A binder to this site on the UxaA family hydrolase of Escherichia coli has to satisfy mixed chemistry. The target's greasy Leu7, Ile17 and Ile63 share a surface with its positively charged Lys44 and Arg58, and with backbone groups that need hydrogen-bond partners once water is displaced. Every structure and outcome described here came from computer prediction, and none was measured in a laboratory.

The target sequence: MNKTPILKLNNSDDVVIARTELPAGSWLESESMETRDLIPAGHKIALRDIPAGSAVKRYGQIIGFATRDIRQGEHIHVHNLGNRVDTTQHRKT

The starting nanobody: QVQLQESGGGLVQAGGSLRLSCAASGRTFSIYDMGWFRQAPGKEREFVATVEALLGNTVYADFVKGRFTLSRDNAKNMVYLQMNSLKPEDTAVYYCGATDGDIVPGVEEFVRYWGQGTQVTVSS

This is the structural model for those sequences.
């Protein structure tokens, strides 16, 4: 049986979890989306665009805040997820 | 590489309490999801509780809800499981687990590092 390569832990989540390592450009049939990064096994994938400062949910709980804009399909980890609301770092255009 | 050392196990009467500790060594403890699992004789290892790295939110298995409290102290690289109202069916070896990914209840293969375990025995 060809199982989906991800776990969705709660319908309200902003992330899914990769069951196996997923190369960038992997198609996730169940979510009708593509990965934008290499996703290590057991790591988070953004289900949707998440603006800087927004809360990120996993398993129905807020687990952190986006420290920069996150696009659907990106790897979510410490490079873009922090423990503080930090949308207000002054951004230059 | 992370090394985990459990402590605090022992023999206790039903209704009693124990506090388990997990000391982590190695770098970057603060980015790891940490968890407790247990294995009773003749049973498969089962999820007990997890605490996520950034905000410290916890998830508990249904069978321990209300009796156990999981906490972490990133300054000391410690995780604690306070176990109250212990029952004979809580008798097991308790394992600390860690990953820089996510600990998902029911999915042990995401746990990257395991301790050797500490025995908890609850007498009737």
């Amino acid at each position: 049986m060809n199982k989906t390569p991800i776990l969705k832990l709660n319908n309200s989540d902003d992330v899914v979890i990769a069951r196996t390592e997923l190369p960038a450009g992997s198609w996730l049939e169940s979510e009708s989306m593509e990965t934008r990064d290499l996703i290590p096994a057991g790591h988070k994938i953004a289900l949707r665009d998440i603006p800087a400062g927004s809360a990120v949910k996993r398993y129905g709980q807020i687990i952190g805040f986006a420290t920069r804009d996150i696009r659907q399909g990106e790897h979510i980890h410490v490079h873009n997820l922090g423990n503080r609301v930090d949308t207000t770092q002054h951004r230059k255009t | 590489q992370v090394q985990l050392q459990e402590s605090g196990g022992g023999l206790v009467q039903a209704g009693g309490s124990l506090r388990l500790s997990c000391a982590a060594s190695g770098r970057t403890f603060s980015i790891y999801d940490m968890g407790w699992f247990r294995q009773a004789p003749g049973k498969e290892r089962e999820f007990v509780a997890t605490v996520e790295a950034l905000l410290g939110n916890t998830v508990y298995a249904d069978f321990v809800k209300g009796r156990f409290t999981l906490s972490r102290d990133n300054a000391k690289n410690m995780v604690y499981l306070q176990m109250n109202s212990l029952k004979p069916e809580d008798t097991a070896v308790y394992y600390c687990g860690a990953t820089d990914g996510d600990i998902v209840p029911g999915v042990e293969e995401f746990v990257r590092y395991w301790g050797q375990g500490t025995q908890v025995t609850v007498s009737s």

Residues are numbered sequentially along each chain, without an antibody numbering scheme. Each step altered the running best, initially this nanobody, and was compared with it.

The first step, N57D, replaced an asparagine in the binder's CDR2 loop that hydrogen-bonded to the backbone of target Ile62. Computed binding went down. Asp57 lost the bond and only grazed Ile62, probably because a carboxylate, unlike an amide, cannot donate a hydrogen bond.

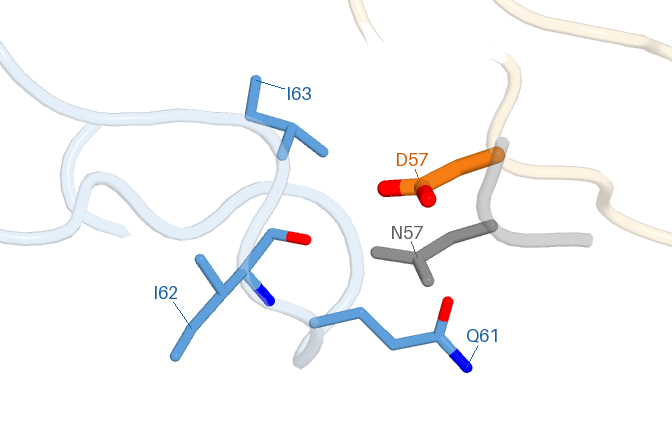
N57D near target Gln61, Ile62 and Ile63, with the old side chain gray, the new one orange and target residues blue. Only one of the repeated predictions is pictured each time, with dashes for its possible hydrogen bonds; a bond that most other predictions lack is treated as absent in the text.

D100H changed a CDR3 aspartate that had a backbone hydrogen bond to target His77. The substitution was predicted to impair binding severely. His100 kept the bond and leaned against His77, but binder Val104 and Phe110 lost contact with target Leu9 and Leu7, respectively. The bulkier ring may have displaced the rest of the loop.

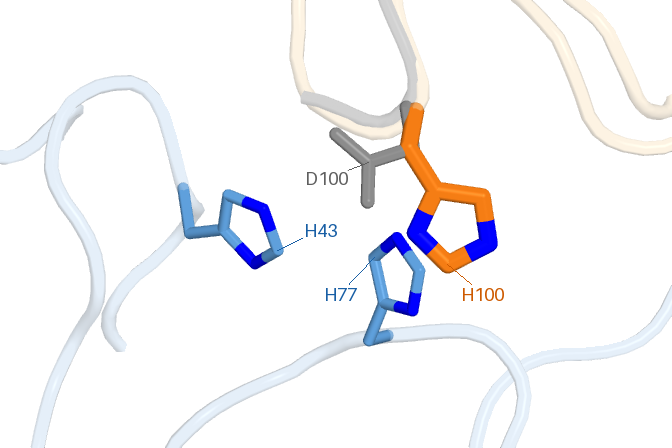
D100H with target His43 and His77.

L54D put an acid in place of a CDR2 leucine that rested on target Leu81 and Gly82. By the model, this design was less likely to bind. Asp54 merely brushed target Ile63, Leu81 and Asn83, and its charge was probably unwelcome in these largely nonpolar surroundings.

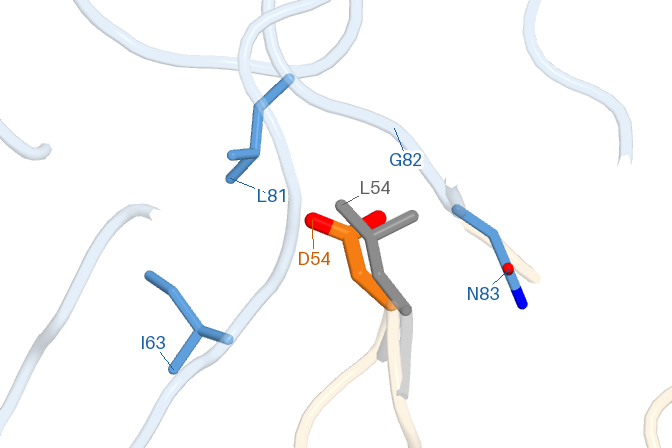
L54D with target Ile63, Leu81, Gly82 and Asn83.

N57T returned to the CDR2 asparagine bonded to the backbone of target Ile62. It was predicted to boost binding, and became the running best. Thr57 gave up the bond and made only faint contact with target Gln61, Ile62 and Ile63, so the contacts did not explain the gain. They did suggest that this bond was dispensable.

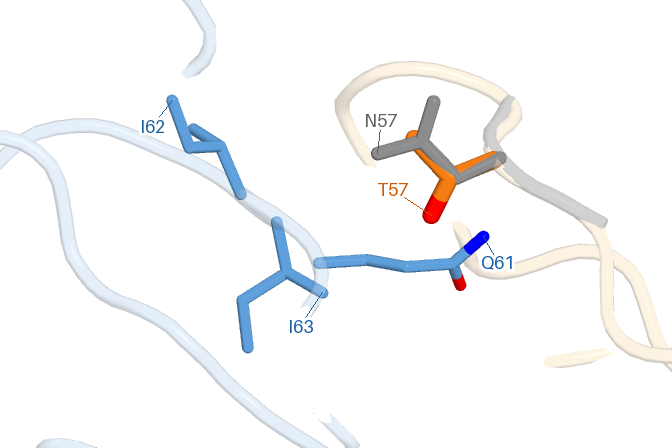
N57T with target Gln61, Ile62 and Ile63.

T57L then exchanged that lightly touching threonine for leucine. Computed binding fell sharply. Leu57 hardly engaged target Ile62 and Ile63, while binder Thr58 lost its backbone hydrogen bond to target Gln61. Binder Val59 and Val104 also came away from target Tyr59 and Ile17. A branched, wholly nonpolar side chain perhaps fitted poorly beside the target's backbone.

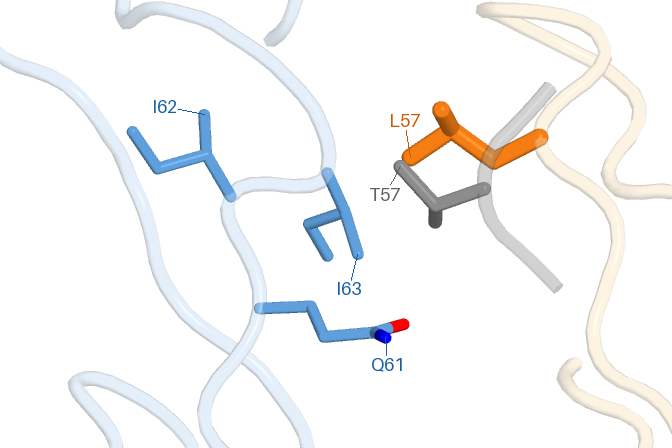
T57L with target Gln61, Ile62 and Ile63.

The next step shortened two CDR2 residues, with E52D at a glutamate lying against target Ile63 and V59A at a valine touching target Tyr59. The result was expected to be a weaker binder. Both kept their partners, and binder Thr57 gained a bond to the backbone of target Ile62, but binder Ile31 left target Val78. Smaller side chains may have filled the interface less well, although neither substitution could be blamed alone.

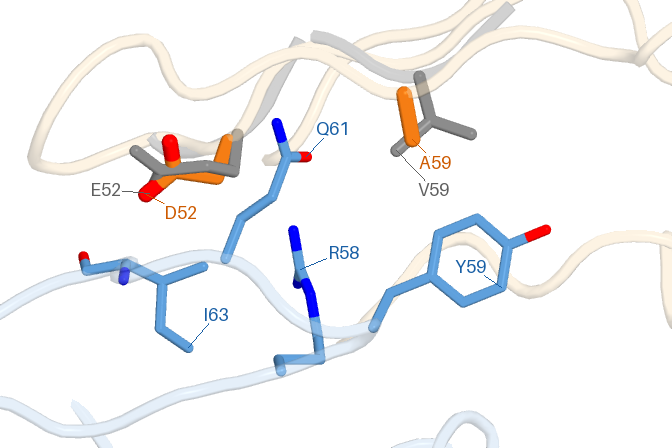
E52D and V59A with target Arg58, Tyr59, Gln61 and Ile63.

T58S removed a methyl group from the CDR2 threonine that had a backbone hydrogen bond to target Gln61. Computed binding was essentially unchanged, and threonine stayed. Ser58 made the same bond, suggesting that the methyl contributed little.

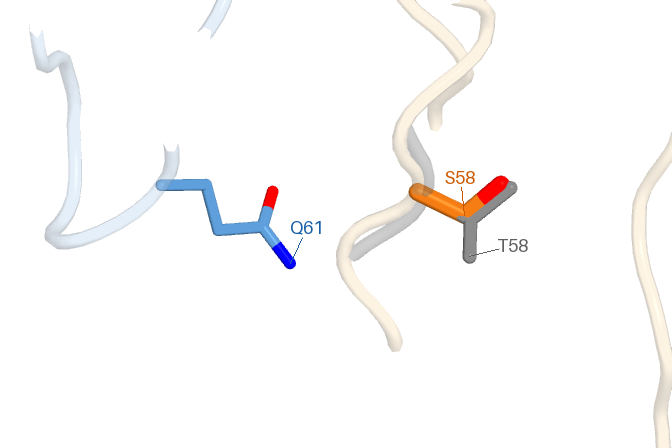
T58S with target Gln61.

G101P replaced a CDR3 glycine that skimmed target Gly42 and His43. It was predicted to diminish binding. Pro101 found no stable contact, and the nanobody shifted on the target. Binder Glu52 left target Ile63 and took over the salt bridge to target Arg58 from binder Asp33. Proline restricts the backbone, and probably ruled out a loop shape that glycine allowed.

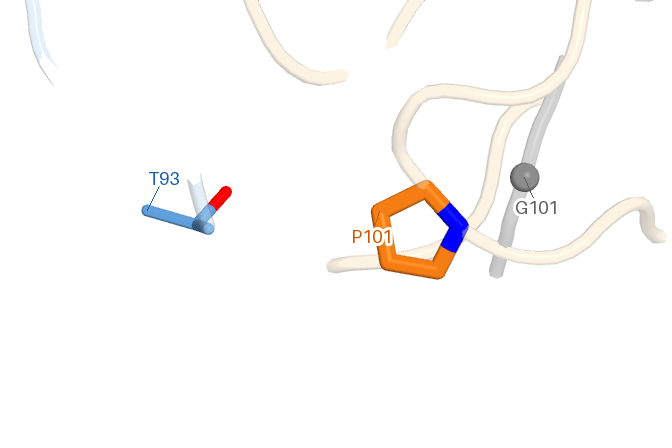
G101P, with the old binder laid onto the new pose and target Thr93 drawn.

D102S altered a well-connected CDR3 aspartate, which formed salt bridges with target Lys44 and Arg58, touched target Ile17 and shared a backbone-to-backbone hydrogen bond with target Gly42. The model made the new design more likely to bind, and it became the running best. Ser102 kept the Gly42 bond and hydrogen-bonded to Arg58, while binder Asp100 gained a bond to target His43. Burying a charge means stripping away its water, and the salt bridges may not have repaid that cost.

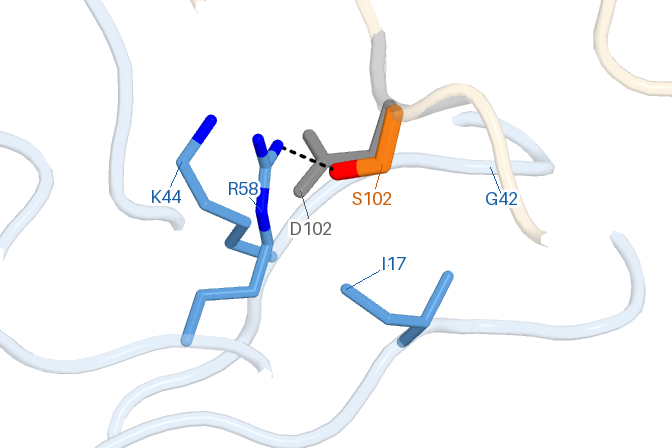
D102S with target Ile17, Gly42, Lys44 and Arg58.

I31F and F110I came together. In CDR1, Ile31 had touched target Val78, and in CDR3, Phe110 had spread across target Leu7, Ile17, Arg19, Ala41 and Gly42. The pair was predicted to impair binding. Phe31 still met Val78, but Ile110 reached only Gly42, although other CDR3 residues settled against Leu7 and Ile17. Losing the broad ring was a plausible cause, but it was not tested separately.

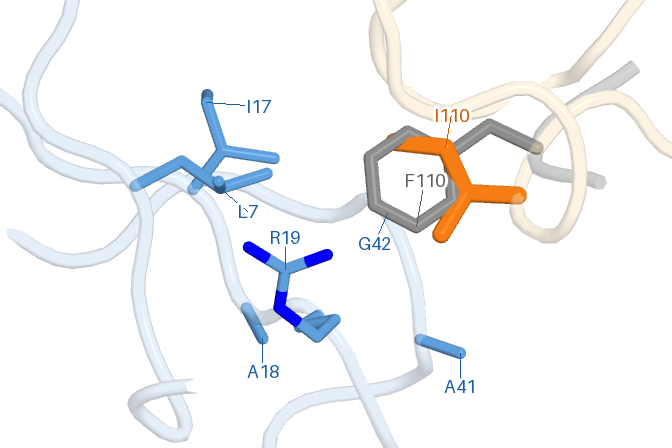
F110I with target Leu7, Ile17, Ala18, Arg19, Ala41 and Gly42.

V107L lengthened a CDR3 valine that by now scarcely reached target Leu7. Predicted binding stayed about level, so valine was retained. Leu107 made equally slight contact, as might be expected at the rim of an interface.

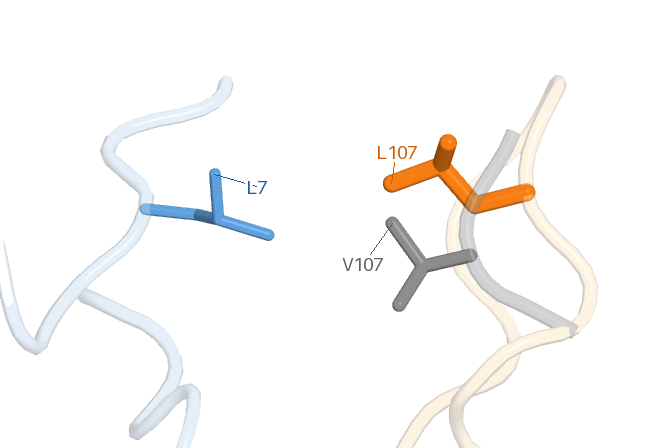
V107L with target Leu7.

Another step combined D33E, at the CDR1 aspartate salt-bridged to target Arg58, with T57Q, at the CDR2 threonine now resting on target Gln61. Computed binding went up, and both substitutions entered the running best. Glu33 preserved the salt bridge, while Gln57 lay against Gln61 and hydrogen-bonded to the backbone of target Ile62. The longer side chains may have reached their partners more comfortably, but the credit could not be divided between them.

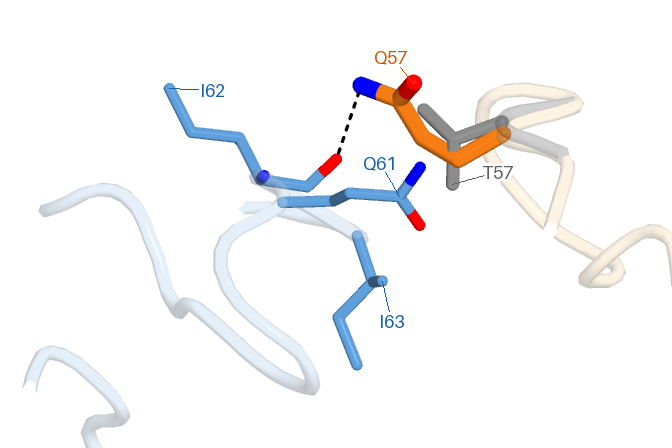
T57Q with target Gln61, Ile62 and Ile63.

V107F placed an aromatic ring at the CDR3 valine on the fringe of target Leu7. The design was expected to bind about as well as before, and was not carried forward. Phe107 did settle against Leu7, so extra contact at this edge apparently counted for little.

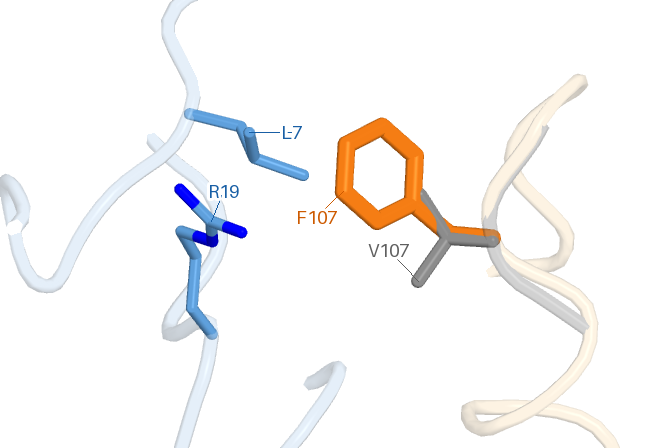
V107F with target Leu7 and Arg19.

D100G and F110Y were made together in CDR3. Asp100 had hydrogen bonds to target His43 and His77, and Phe110 covered the target patch around Leu7 and Ile17. This design was expected to be a much weaker binder. Gly100 kept the backbone bond to His77 but lost His43, and Tyr110 touched only target Arg19 and Gly42. Glycine may have loosened the loop, or the added hydroxyl may have suited the greasy patch poorly, and the step could not distinguish these causes.

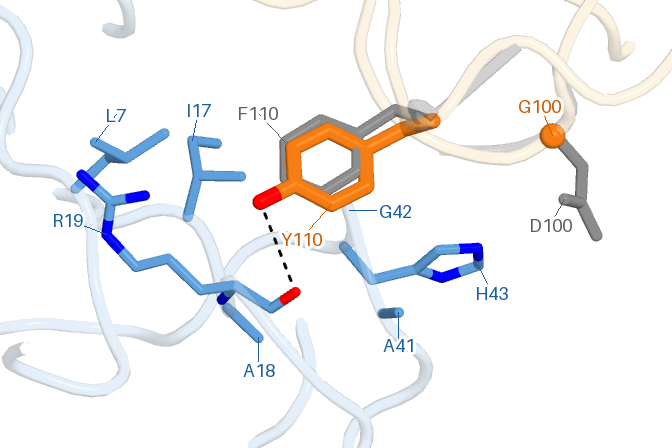
F110Y and D100G with target Leu7, Ile17, Ala18, Arg19, Ala41, Gly42 and His43.

L54T revisited the CDR2 leucine on target Leu81 and Gly82. Computed binding hardly moved, and leucine remained. Thr54 lay against target Ile63, Gly82 and Asn83. Its tolerance suggested that aspartate's earlier trouble came from charge more than size.

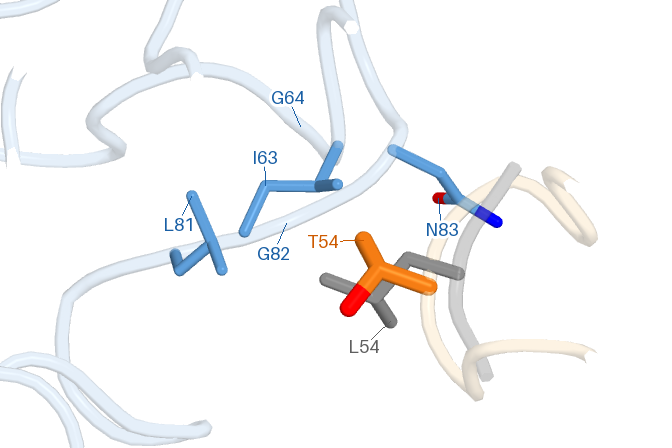
L54T with target Ile63, Gly64, Leu81, Gly82 and Asn83.

E52L offered leucine in place of the CDR2 glutamate against target Ile63. It was predicted to diminish binding greatly. Leu52 still touched Ile63, but binder Gln57 lost its packing against target Gln61, and binder Thr58 lost its backbone bond to that residue. Glutamate may have helped to position CDR2 in a way that matching one greasy side chain with another could not.

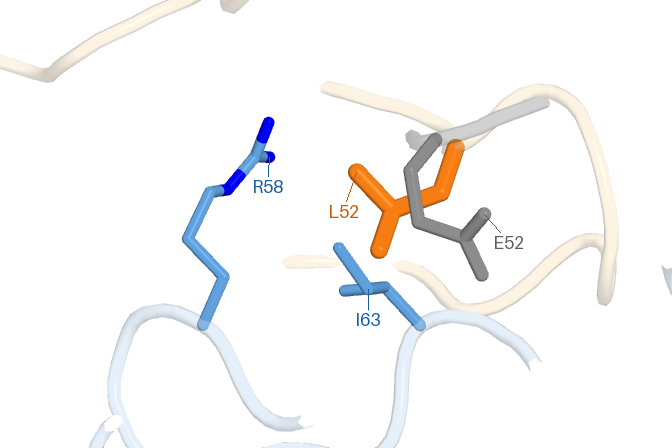
E52L with target Arg58 and Ile63.

The best design overall carried D33E, N57Q and D102S relative to the start. It was predicted to be a far stronger binder, and its interface was modelled with confidence.

Its sequence: QVQLQESGGGLVQAGGSLRLSCAASGRTFSIYEMGWFRQAPGKEREFVATVEALLGQTVYADFVKGRFTLSRDNAKNMVYLQMNSLKPEDTAVYYCGATDGSIVPGVEEFVRYWGQGTQVTVSS

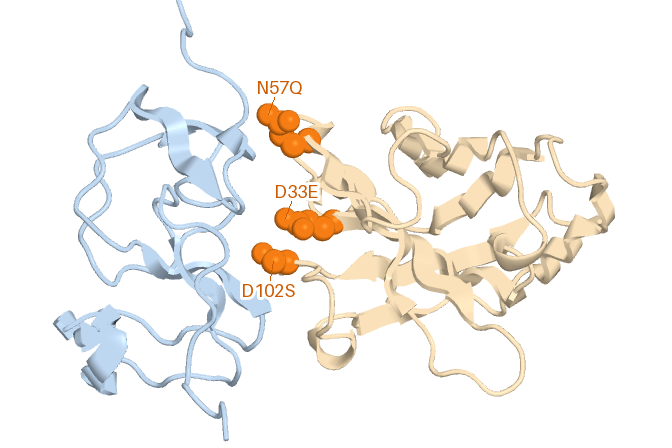
The final complex, with the target pale blue, the binder pale orange and side chains that differ from the start as orange spheres.

For this target, the predictions favored a CDR3 with Phe110 over the target's Leu7 and Ile17 patch, Asp100 beside target His43 and His77, a flexible Gly101, and a small, neutral Ser102 bonded to target Gly42 and Arg58. An acid at binder position 33 supplied the salt bridge to Arg58. In CDR2, they favored Glu52 against target Ile63, an uncharged residue at 54, a neutral polar one at 57, and a preserved backbone bond from 58 to target Gln61. Binder Leu55 also lay along target Ile62 to Gly64 but was never varied, while position 107 accepted several nonpolar side chains.

The predictions argued against aspartate at binder positions 54 and 57, leucine at 52 and 57, histidine at 100 and proline at 101. Replacing Phe110 also looked risky, though that was tried only alongside other substitutions. The largest predicted losses all came with lost contacts elsewhere in the interface, so a substitution was best judged by its effect on the whole loop.